# Mutations in a minibinder directed at a YdhG-like protein

The target is a YdhG-like domain-containing protein from Flavobacteriales, and the binder is a helical minibinder of 73 residues.

Target sequence: MKPSEVYILRQSSAFQEIIFYVISVIEQEIEGVELLFKWGIPYFYYHKKPFIYIAPNKTKGFVDVGFARGFQLHLHQSILIDENRNTVKSLRYFNIDSVDDSVLRDLIQEAKLLYKKIA

Starting binder sequence: MSPEEEEIEELRMKLVRAFRRKLQKKFGKDGTKDKFKKGMKVVREQLKKIDEDPENFPDPEDVAAEIIERYVN

Computed backbone of the complex, before any changes:
Amino acid sequence: MKPSEVYILRQSSAFQEIIFYVISVIEQEIEGVELLFKWGIPYFYYHKKPFIYIAPNKTKGFVDVGFARGFQLHLHQSILIDENRNTVKSLRYFNIDSVDDSVLRDLIQEAKLLYKKIA
Amino acid sequence: MSPEEEEIEELRMKLVRAFRRKLQKKFGKDGTKDKFKKGMKVVREQLKKIDEDPENFPDPEDVAAEIIERYVN
């Protein structure tokens, strides 16, 4: 069993619902992503580079979905959170109902275009 | 983690994987958030049953198929 899966299964039922749904959407949108466990959280790699991470915050009650190259994105800027970061922007989900599929899928596809196959 | 804890976590993950795979295979991208929510509600109930009695829990593939057939449509 992968370290990321062990980590996810230890989250609350509400967080598991968000995390597993987001994972399903990412895997649907991007062929060839790898779900790893980096810096203590589930982290998708695409073309062997950091792509999208999933960071539950138990204390504040949300799940962040962070785009490693989030500052290079142009879509949905009013929704993406930067919180004084320089490269990463994130979506913030308090429950599965707050997941906007079209926004999530748009950002995944835009982010995909920032990555080139390693030569 | 103890061997019993590993067995329970393995069963839980097998059920969740089977559910996600079968849901995606049957419905693809078509509005699956609502279907995912409906099915995950039942999956959570089954995860509790795994915790309570892992030795007698049925094959996760069969359980996932039943959840989709009975509760997601």

The site on the target is mostly helical. It combines hydrophobic residues (Met1, Leu9, Phe20, Tyr21, Ile96) with acidic ones (Glu5, Glu17, Glu27, Glu29, Asp97), and faces the binder's first two helices and the loop between them. All structures and outcomes here come from computed models of the complex, not from measurement. Mutations always refer to the binder, and each candidate is made from and compared with the best design so far.

## 1. E9L

Binder Glu9, in the first helix, rests against target Met1. With leucine in its place, the modelled interface improves greatly. The new side chain keeps that contact and adds target Leu9, suggesting that a nonpolar group suits this hydrophobic patch better than a carboxylate. E9L is carried forward.

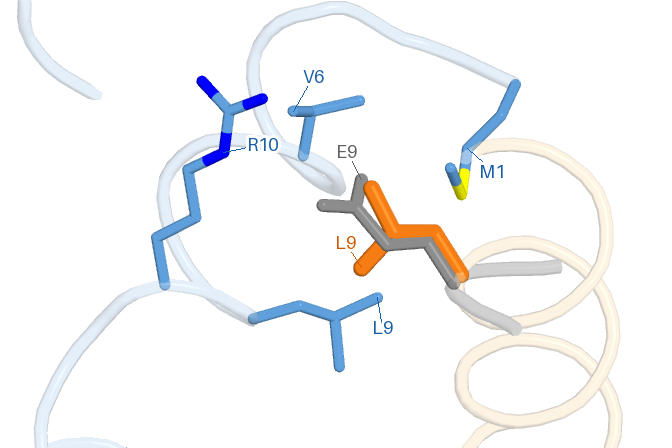
E9L near target Met1, Val6, Leu9 and Arg10, with the old side chain in gray, the new one in orange and target residues in blue. Dashes in these pictures mark polar contacts in a single prediction; the text follows the consensus of the predictions, so the two can differ.

## 2. K29P

In the binder's loop, Lys29 touches target Gln28, forms a salt bridge with Glu29 and lies against the similarly charged Arg105. The proline candidate underperforms in silico and is dropped. Its contacts reduce to a backbone hydrogen bond to target Arg105, so the lost salt bridge and packing may outweigh any relief from repulsion.

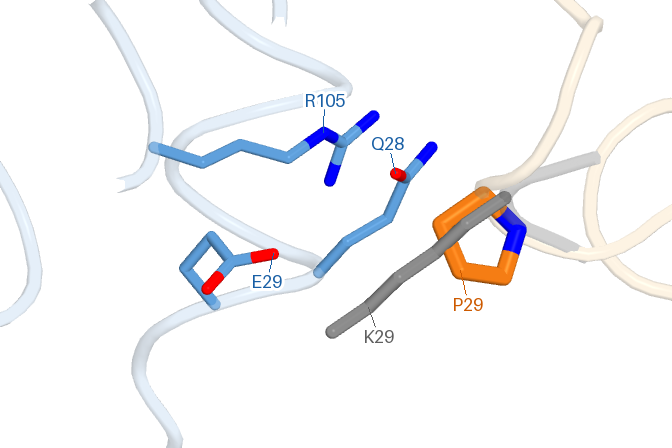
K29P beside target Gln28, Glu29 and Arg105.

## 3. K33M

Lys33, in the binder's second helix, lies along target Tyr21 and Ile96 and hydrogen-bonds to the backbone of Asp97 and Val99. Methionine is predicted to be highly damaging and is not kept. It contacts target Tyr21, Ile96 and Val99 but cannot donate those hydrogen bonds, and binder Phe36 loses touch with target Ile96. Both losses may contribute in this sequence background.

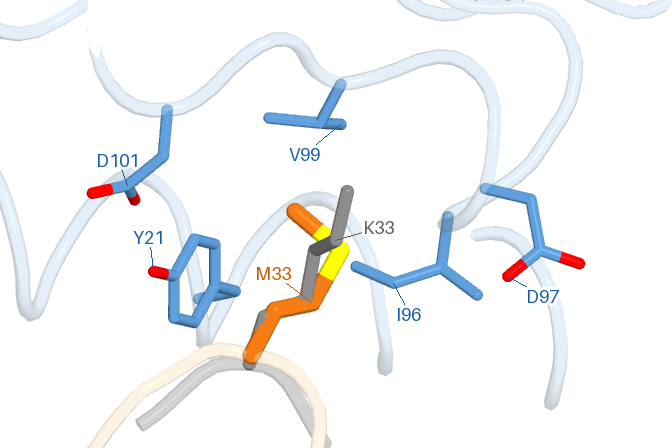
K33M among target Tyr21, Ile96, Asp97 and Val99.

## 4. R20H

Binder Arg20, in the first helix, packs against target Phe20, hydrogen-bonds to Ser24 and pairs with Glu27. Histidine gives a much poorer predicted binder, which is set aside. Only the Phe20 contact survives, and the hydrogen bond to target Gln28 passes from binder Gln24 to the backbone of binder Gly28. The ring seems to give up arginine's polar contacts without adding useful packing.

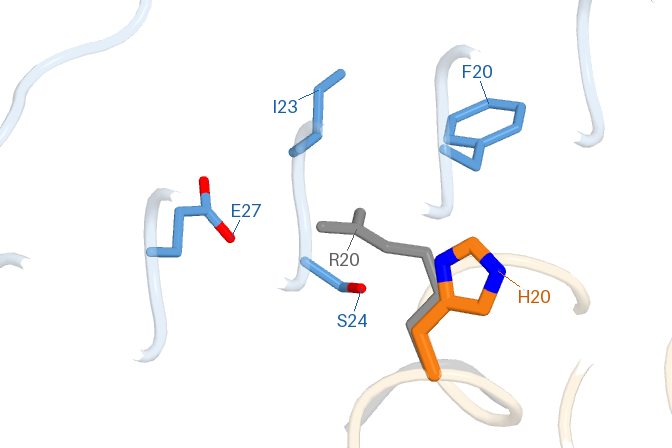
R20H with target Phe20, Ile23, Ser24 and Glu27.

## 5. L9E/R20L/R44E

Before mutation, binder Leu9 touches target Met1 and Leu9, binder Arg20 engages target Phe20, Ser24 and Glu27, and binder Arg44, in the second helix, pairs with target Glu17. The modelled interface deteriorates sharply, and none of the mutations is retained.

Binder Glu9 still reaches both hydrophobic partners, Leu20 contacts only target Phe20, and Glu44 scarcely meets target Ser13 and Glu17. The hydrogen bond to target Gln28 shifts as in candidate 4. Losing salt bridges while adding negative charge near an acidic surface is a plausible cause, but no single mutation can be blamed.

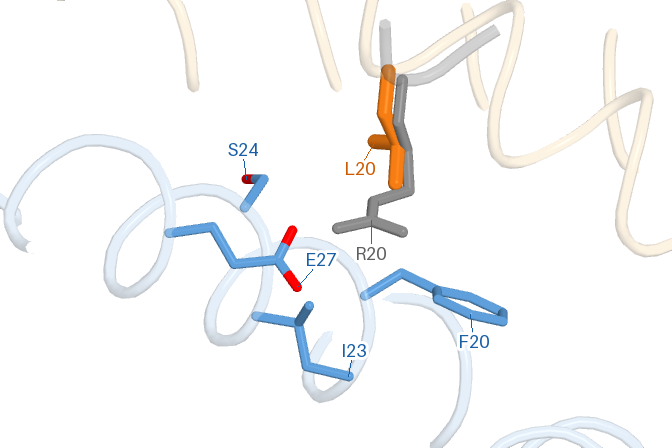
R20L with target Phe20, Ile23, Ser24 and Glu27.

## 6. M1Q

The binder's N-terminal Met1 only grazes target Arg10. The glutamine candidate underperforms in silico by a wide margin and is discarded. Gln1 makes similarly marginal contact with target Val6 and Arg10, so the contacts do not explain the result.

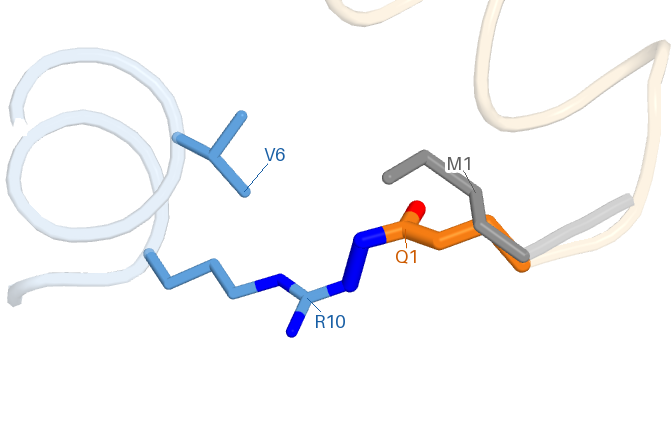
M1Q near target Val6 and Arg10.

## 7. R20I

Isoleucine replaces binder Arg20, which contacts target Phe20, Ser24 and Glu27. This candidate is expected to be a much stronger binder and becomes the best design so far.

Ile20 gives up the salt bridge but packs against target Phe20 and Ser24. Binder Gln24 moves its hydrogen bond from target Gln28 to the backbone of target Ser24, the binder's Gly28 backbone bonds to target Gln28, and binder Glu10 meets target Met1. A compact, β-branched side chain may seat the helix better, since neither histidine nor leucine achieves the packing against Ser24.

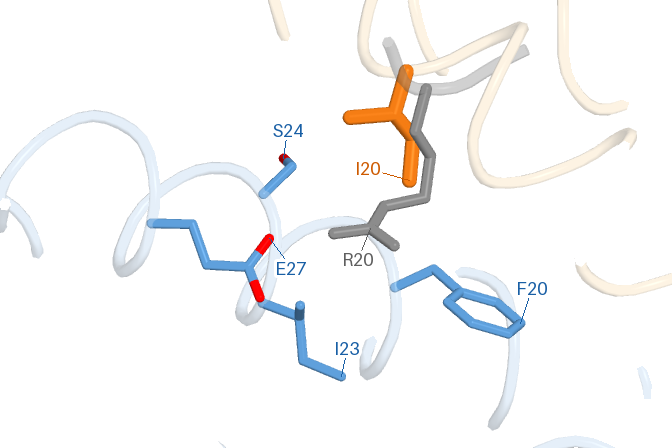
R20I with target Phe20, Ile23, Ser24 and Glu27.

## 8. E7L/R44F/L47F

Binder Glu7 and Leu47, in the first and second helices respectively, have no persistent target contact, while Arg44 forms a salt bridge with target Glu17. The combination is predicted to be advantageous, and all three mutations are carried forward.

Phe44 lies across target Ser13, Gln16 and Glu17, Phe47 reaches target Leu9, and Leu7 stays out of the interface. A backbone hydrogen bond from binder Lys33 to target Tyr21 is lost. The added aromatic packing is a likely source of the gain, although the individual effects are not separated.

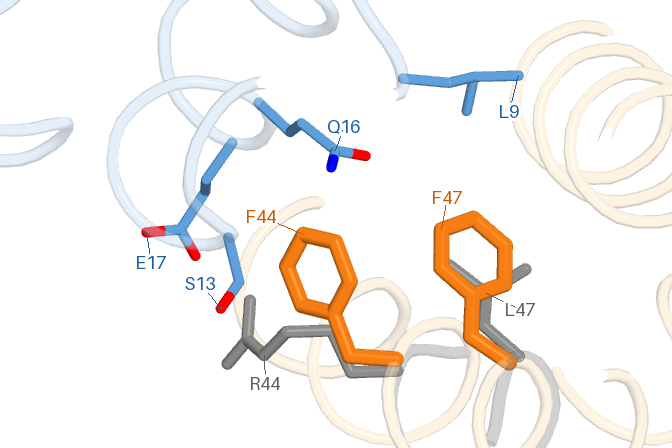
R44F and L47F facing target Leu9, Ser13, Gln16 and Glu17.

## 9. K37V

Binder Lys37, in the second helix, touches target Ile96 and pairs with Asp97. Valine is predicted to be tolerated but offers no gain, so lysine stays. Val37 keeps the Ile96 contact, while the salt bridge and the packing of binder Phe36 on Ile96 disappear. The charge pair appears to contribute little, perhaps because water competes for both partners.

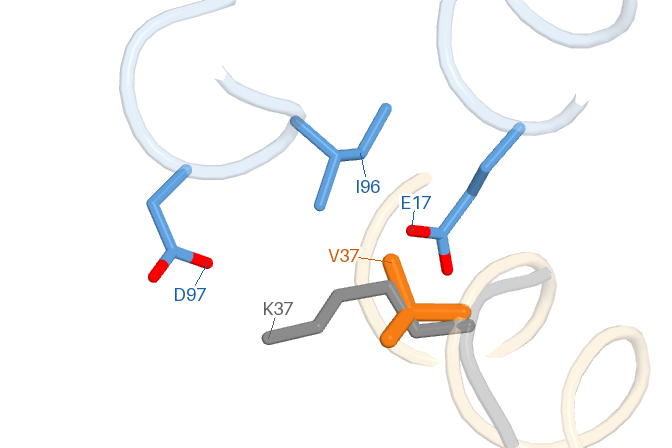
K37V near target Glu17, Ile96 and Asp97.

## 10. K29L/K37Y/F47S

Binder Lys29 contacts target Gln28, Glu29 and Arg105, binder Lys37 contacts target Ile96 and Asp97, and binder Phe47 rests on target Leu9. Mutating them together yields a poorer predicted binder, which is not retained.

Leu29 touches only target Gln28, Tyr37 packs against target Glu17 and Ile96, and Ser47 has no lasting contact. Binder Arg12 gains a hydrogen bond to the backbone of target Leu9, but binder Ile20 and Gly28 lose target Ser24 and Gln28, respectively. Lost salt bridges and lost packing could both be responsible.

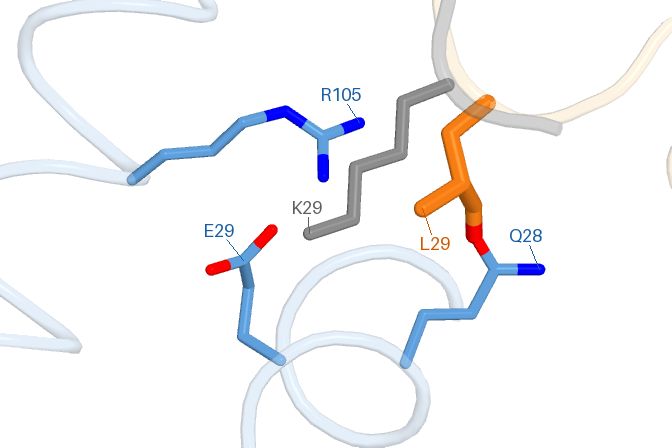
K29L beside target Gln28, Glu29 and Arg105.

## 11. L9E/K29P/M40W

Binder Leu9 sits on target Met1 and Leu9, and binder Lys29 engages target Gln28, Glu29 and Arg105. Binder Met40, in the second helix, only brushes target Phe20. With all three mutated, the modelled interface deteriorates, and the candidate is dropped.

Glu9 keeps leucine's partners and adds a salt bridge to target Arg10, and Trp40 hydrogen-bonds to target Ser13 while packing against Gln16, Glu17 and Phe20. Binder Arg17 also pairs with target Glu5. However, Pro29 nearly disengages, and binder Glu10, Gly28 and Phe44 lose contacts. Candidates 1 and 2 suggest that Glu9 and Pro29 are costly, leaving the effect of Trp40 unresolved.

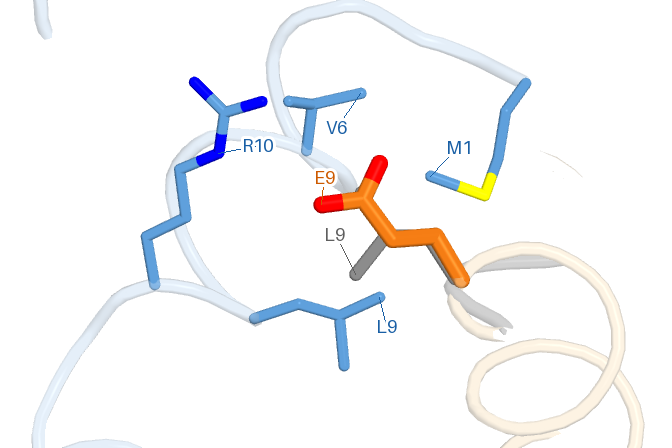
L9E near target Met1, Val6, Leu9 and Arg10.

## 12. K33M

Binder Lys33 still packs against target Tyr21 and Ile96 and bonds to the backbone of Asp97 and Val99. In this background, the methionine candidate performs about equally in silico and is not adopted. As in candidate 3, Met33 trades the hydrogen bonds for packing on target Val99, and binder Phe36 loses target Ile96. The mutations acquired since may cushion the loss, but the local contacts do not explain the difference.

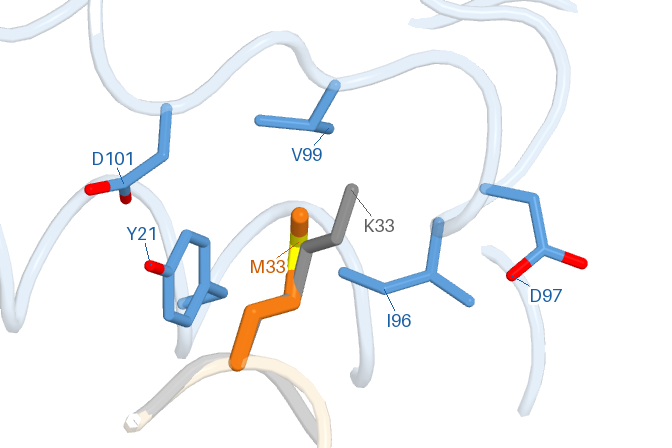
K33M among target Tyr21, Ile96, Asp97 and Val99.

## 13. E10R

Binder Glu10, in the first helix, touches target Met1. Reversing its charge leaves the modelled interface about as good as before, and glutamate is kept. The arginine makes the same contact, suggesting that charge matters little here.

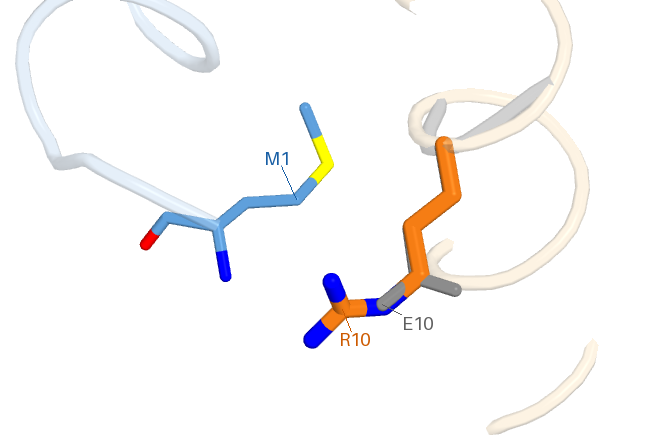
E10R next to target Met1.

## 14. F36Y

Binder Phe36, in the second helix, sits among target Glu17, Phe20, Tyr21 and Ile96. Tyrosine gives a comparable predicted binder and is not carried forward. It adds hydrogen bonds to the backbone of target Glu17 and Tyr21 and keeps the packing except on Phe20, which binder Ile20 now contacts. Binder Arg17 also pairs with target Glu5. The gains may be offset by the cost of burying a hydroxyl group.

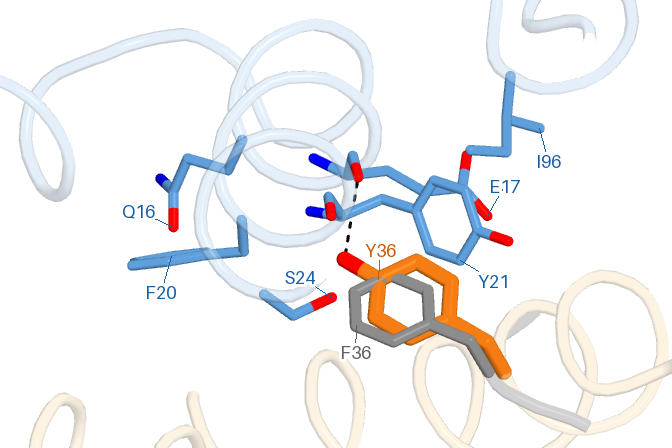
F36Y among target Glu17, Phe20, Tyr21 and Ile96.

## 15. L9F/V16W/F44K

Binder Leu9 contacts target Met1 and Leu9, binder Val16 in the same helix contacts target Phe20, and binder Phe44 covers target Ser13, Gln16 and Glu17. The triple mutant is expected to be a weaker binder and is set aside.

Phe9 extends to target Val6 and Arg10, Trp16 adds target Ile23, and Lys44 forms a salt bridge with target Glu17. The binder's Lys33 backbone regains its bond to target Tyr21, but binder Phe47 loses target Leu9. The larger rings may disturb the fit of the helices, though their effects cannot be separated from that of F44K.

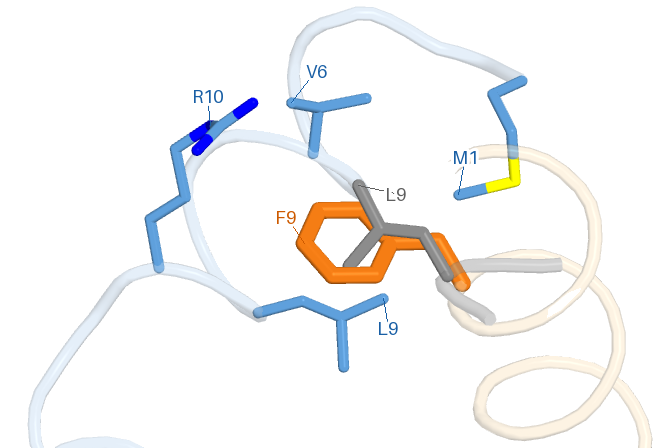
L9F near target Met1, Val6, Leu9 and Arg10.

## 16. E4R

Binder Glu4, early in the first helix, makes no sustained contact with the target. Arginine is predicted to be neutral and is not adopted. It also stays clear of the target, which probably accounts for the lack of effect.

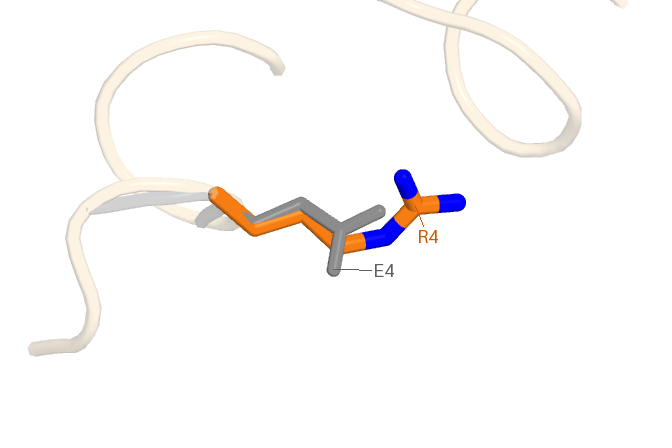
E4R, with no target residue close enough to be drawn.

## 17. F44S

Binder Phe44 lies over target Ser13, Gln16 and Glu17. The serine candidate roughly matches the best design so far in silico, so phenylalanine remains. Ser44 only skims target Ser13, implying that the ring is dispensable. The gain in candidate 8 may therefore owe more to Phe47, Leu7 or the removal of arginine.

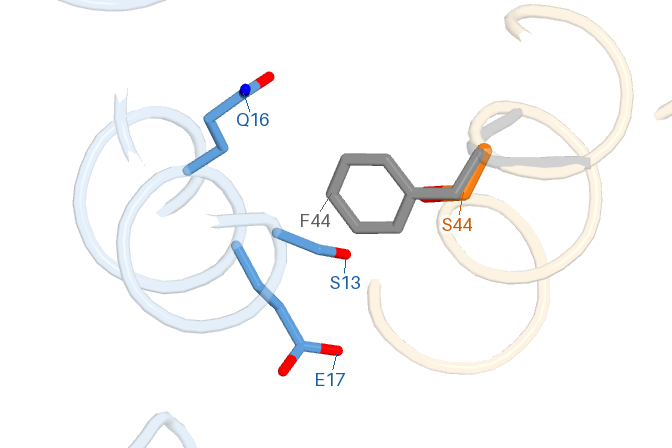
F44S facing target Ser13, Gln16 and Glu17.

## 18. G28T

In the binder's loop, Gly28 hydrogen-bonds through its backbone to target Gln28. Threonine is predicted to be tolerated, without benefit, and is not kept. Thr28 has no persistent target contact, so that hydrogen bond seems to matter little.

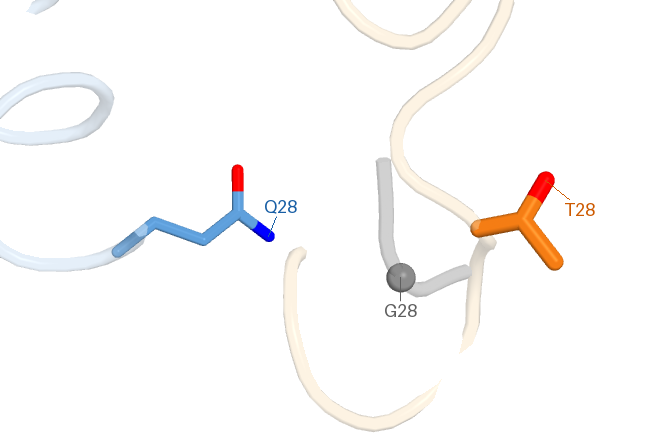
G28T beside target Gln28.

## The best design and what the target favors

The best design overall is candidate 8, which carries E7L/E9L/R20I/R44F/L47F. It is a far better predicted binder than the starting design, and its interface is modelled with confidence.

Final binder sequence: MSPEEELILELRMKLVRAFIRKLQKKFGKDGTKDKFKKGMKVVFEQFKKIDEDPENFPDPEDVAAEIIERYVN

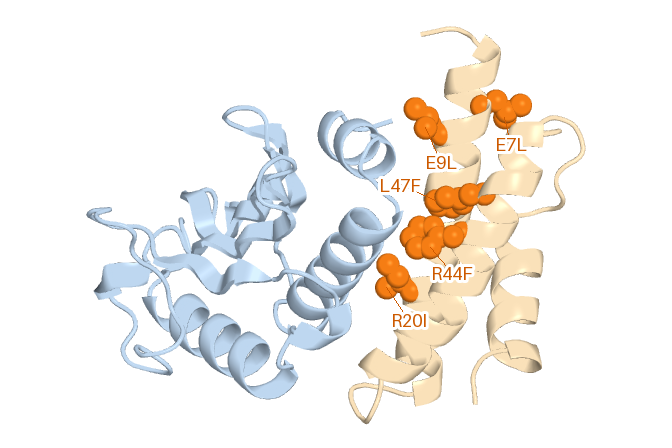
The final complex, with the target in pale blue, the binder in pale orange and side chains that differ from the start as orange spheres.

The predictions most clearly favor medium-sized aliphatic side chains on the binder's first helix: leucine at position 9, against target Met1 and Leu9, and isoleucine at position 20, against target Ser24 and near Phe20. Binder Met13 and Val16 supply further packing on target Phe20, though neither is varied alone.

In the loop, the models prefer binder Lys29, paired with target Glu29. On the second helix they accept phenylalanine or tyrosine at position 36, against target Tyr21 and Ile96, and lysine is the safer choice at position 33, where it bonds to the target backbone. Binder Phe47 on target Leu9 is supported only by combined mutations. Binder positions 4, 10, 28, 37 and 44 each tolerate the single substitution tried.

The predictions argue against glutamate at binder position 9, histidine at 20, proline at 29 and, for unclear reasons, glutamine at 1. They also suggest caution with large aromatic rings at 9 and 16 together. Overall, they favor well-fitted hydrophobic packing with a few specific polar contacts, and an extra salt bridge or a bulkier side chain does not by itself make a better predicted binder.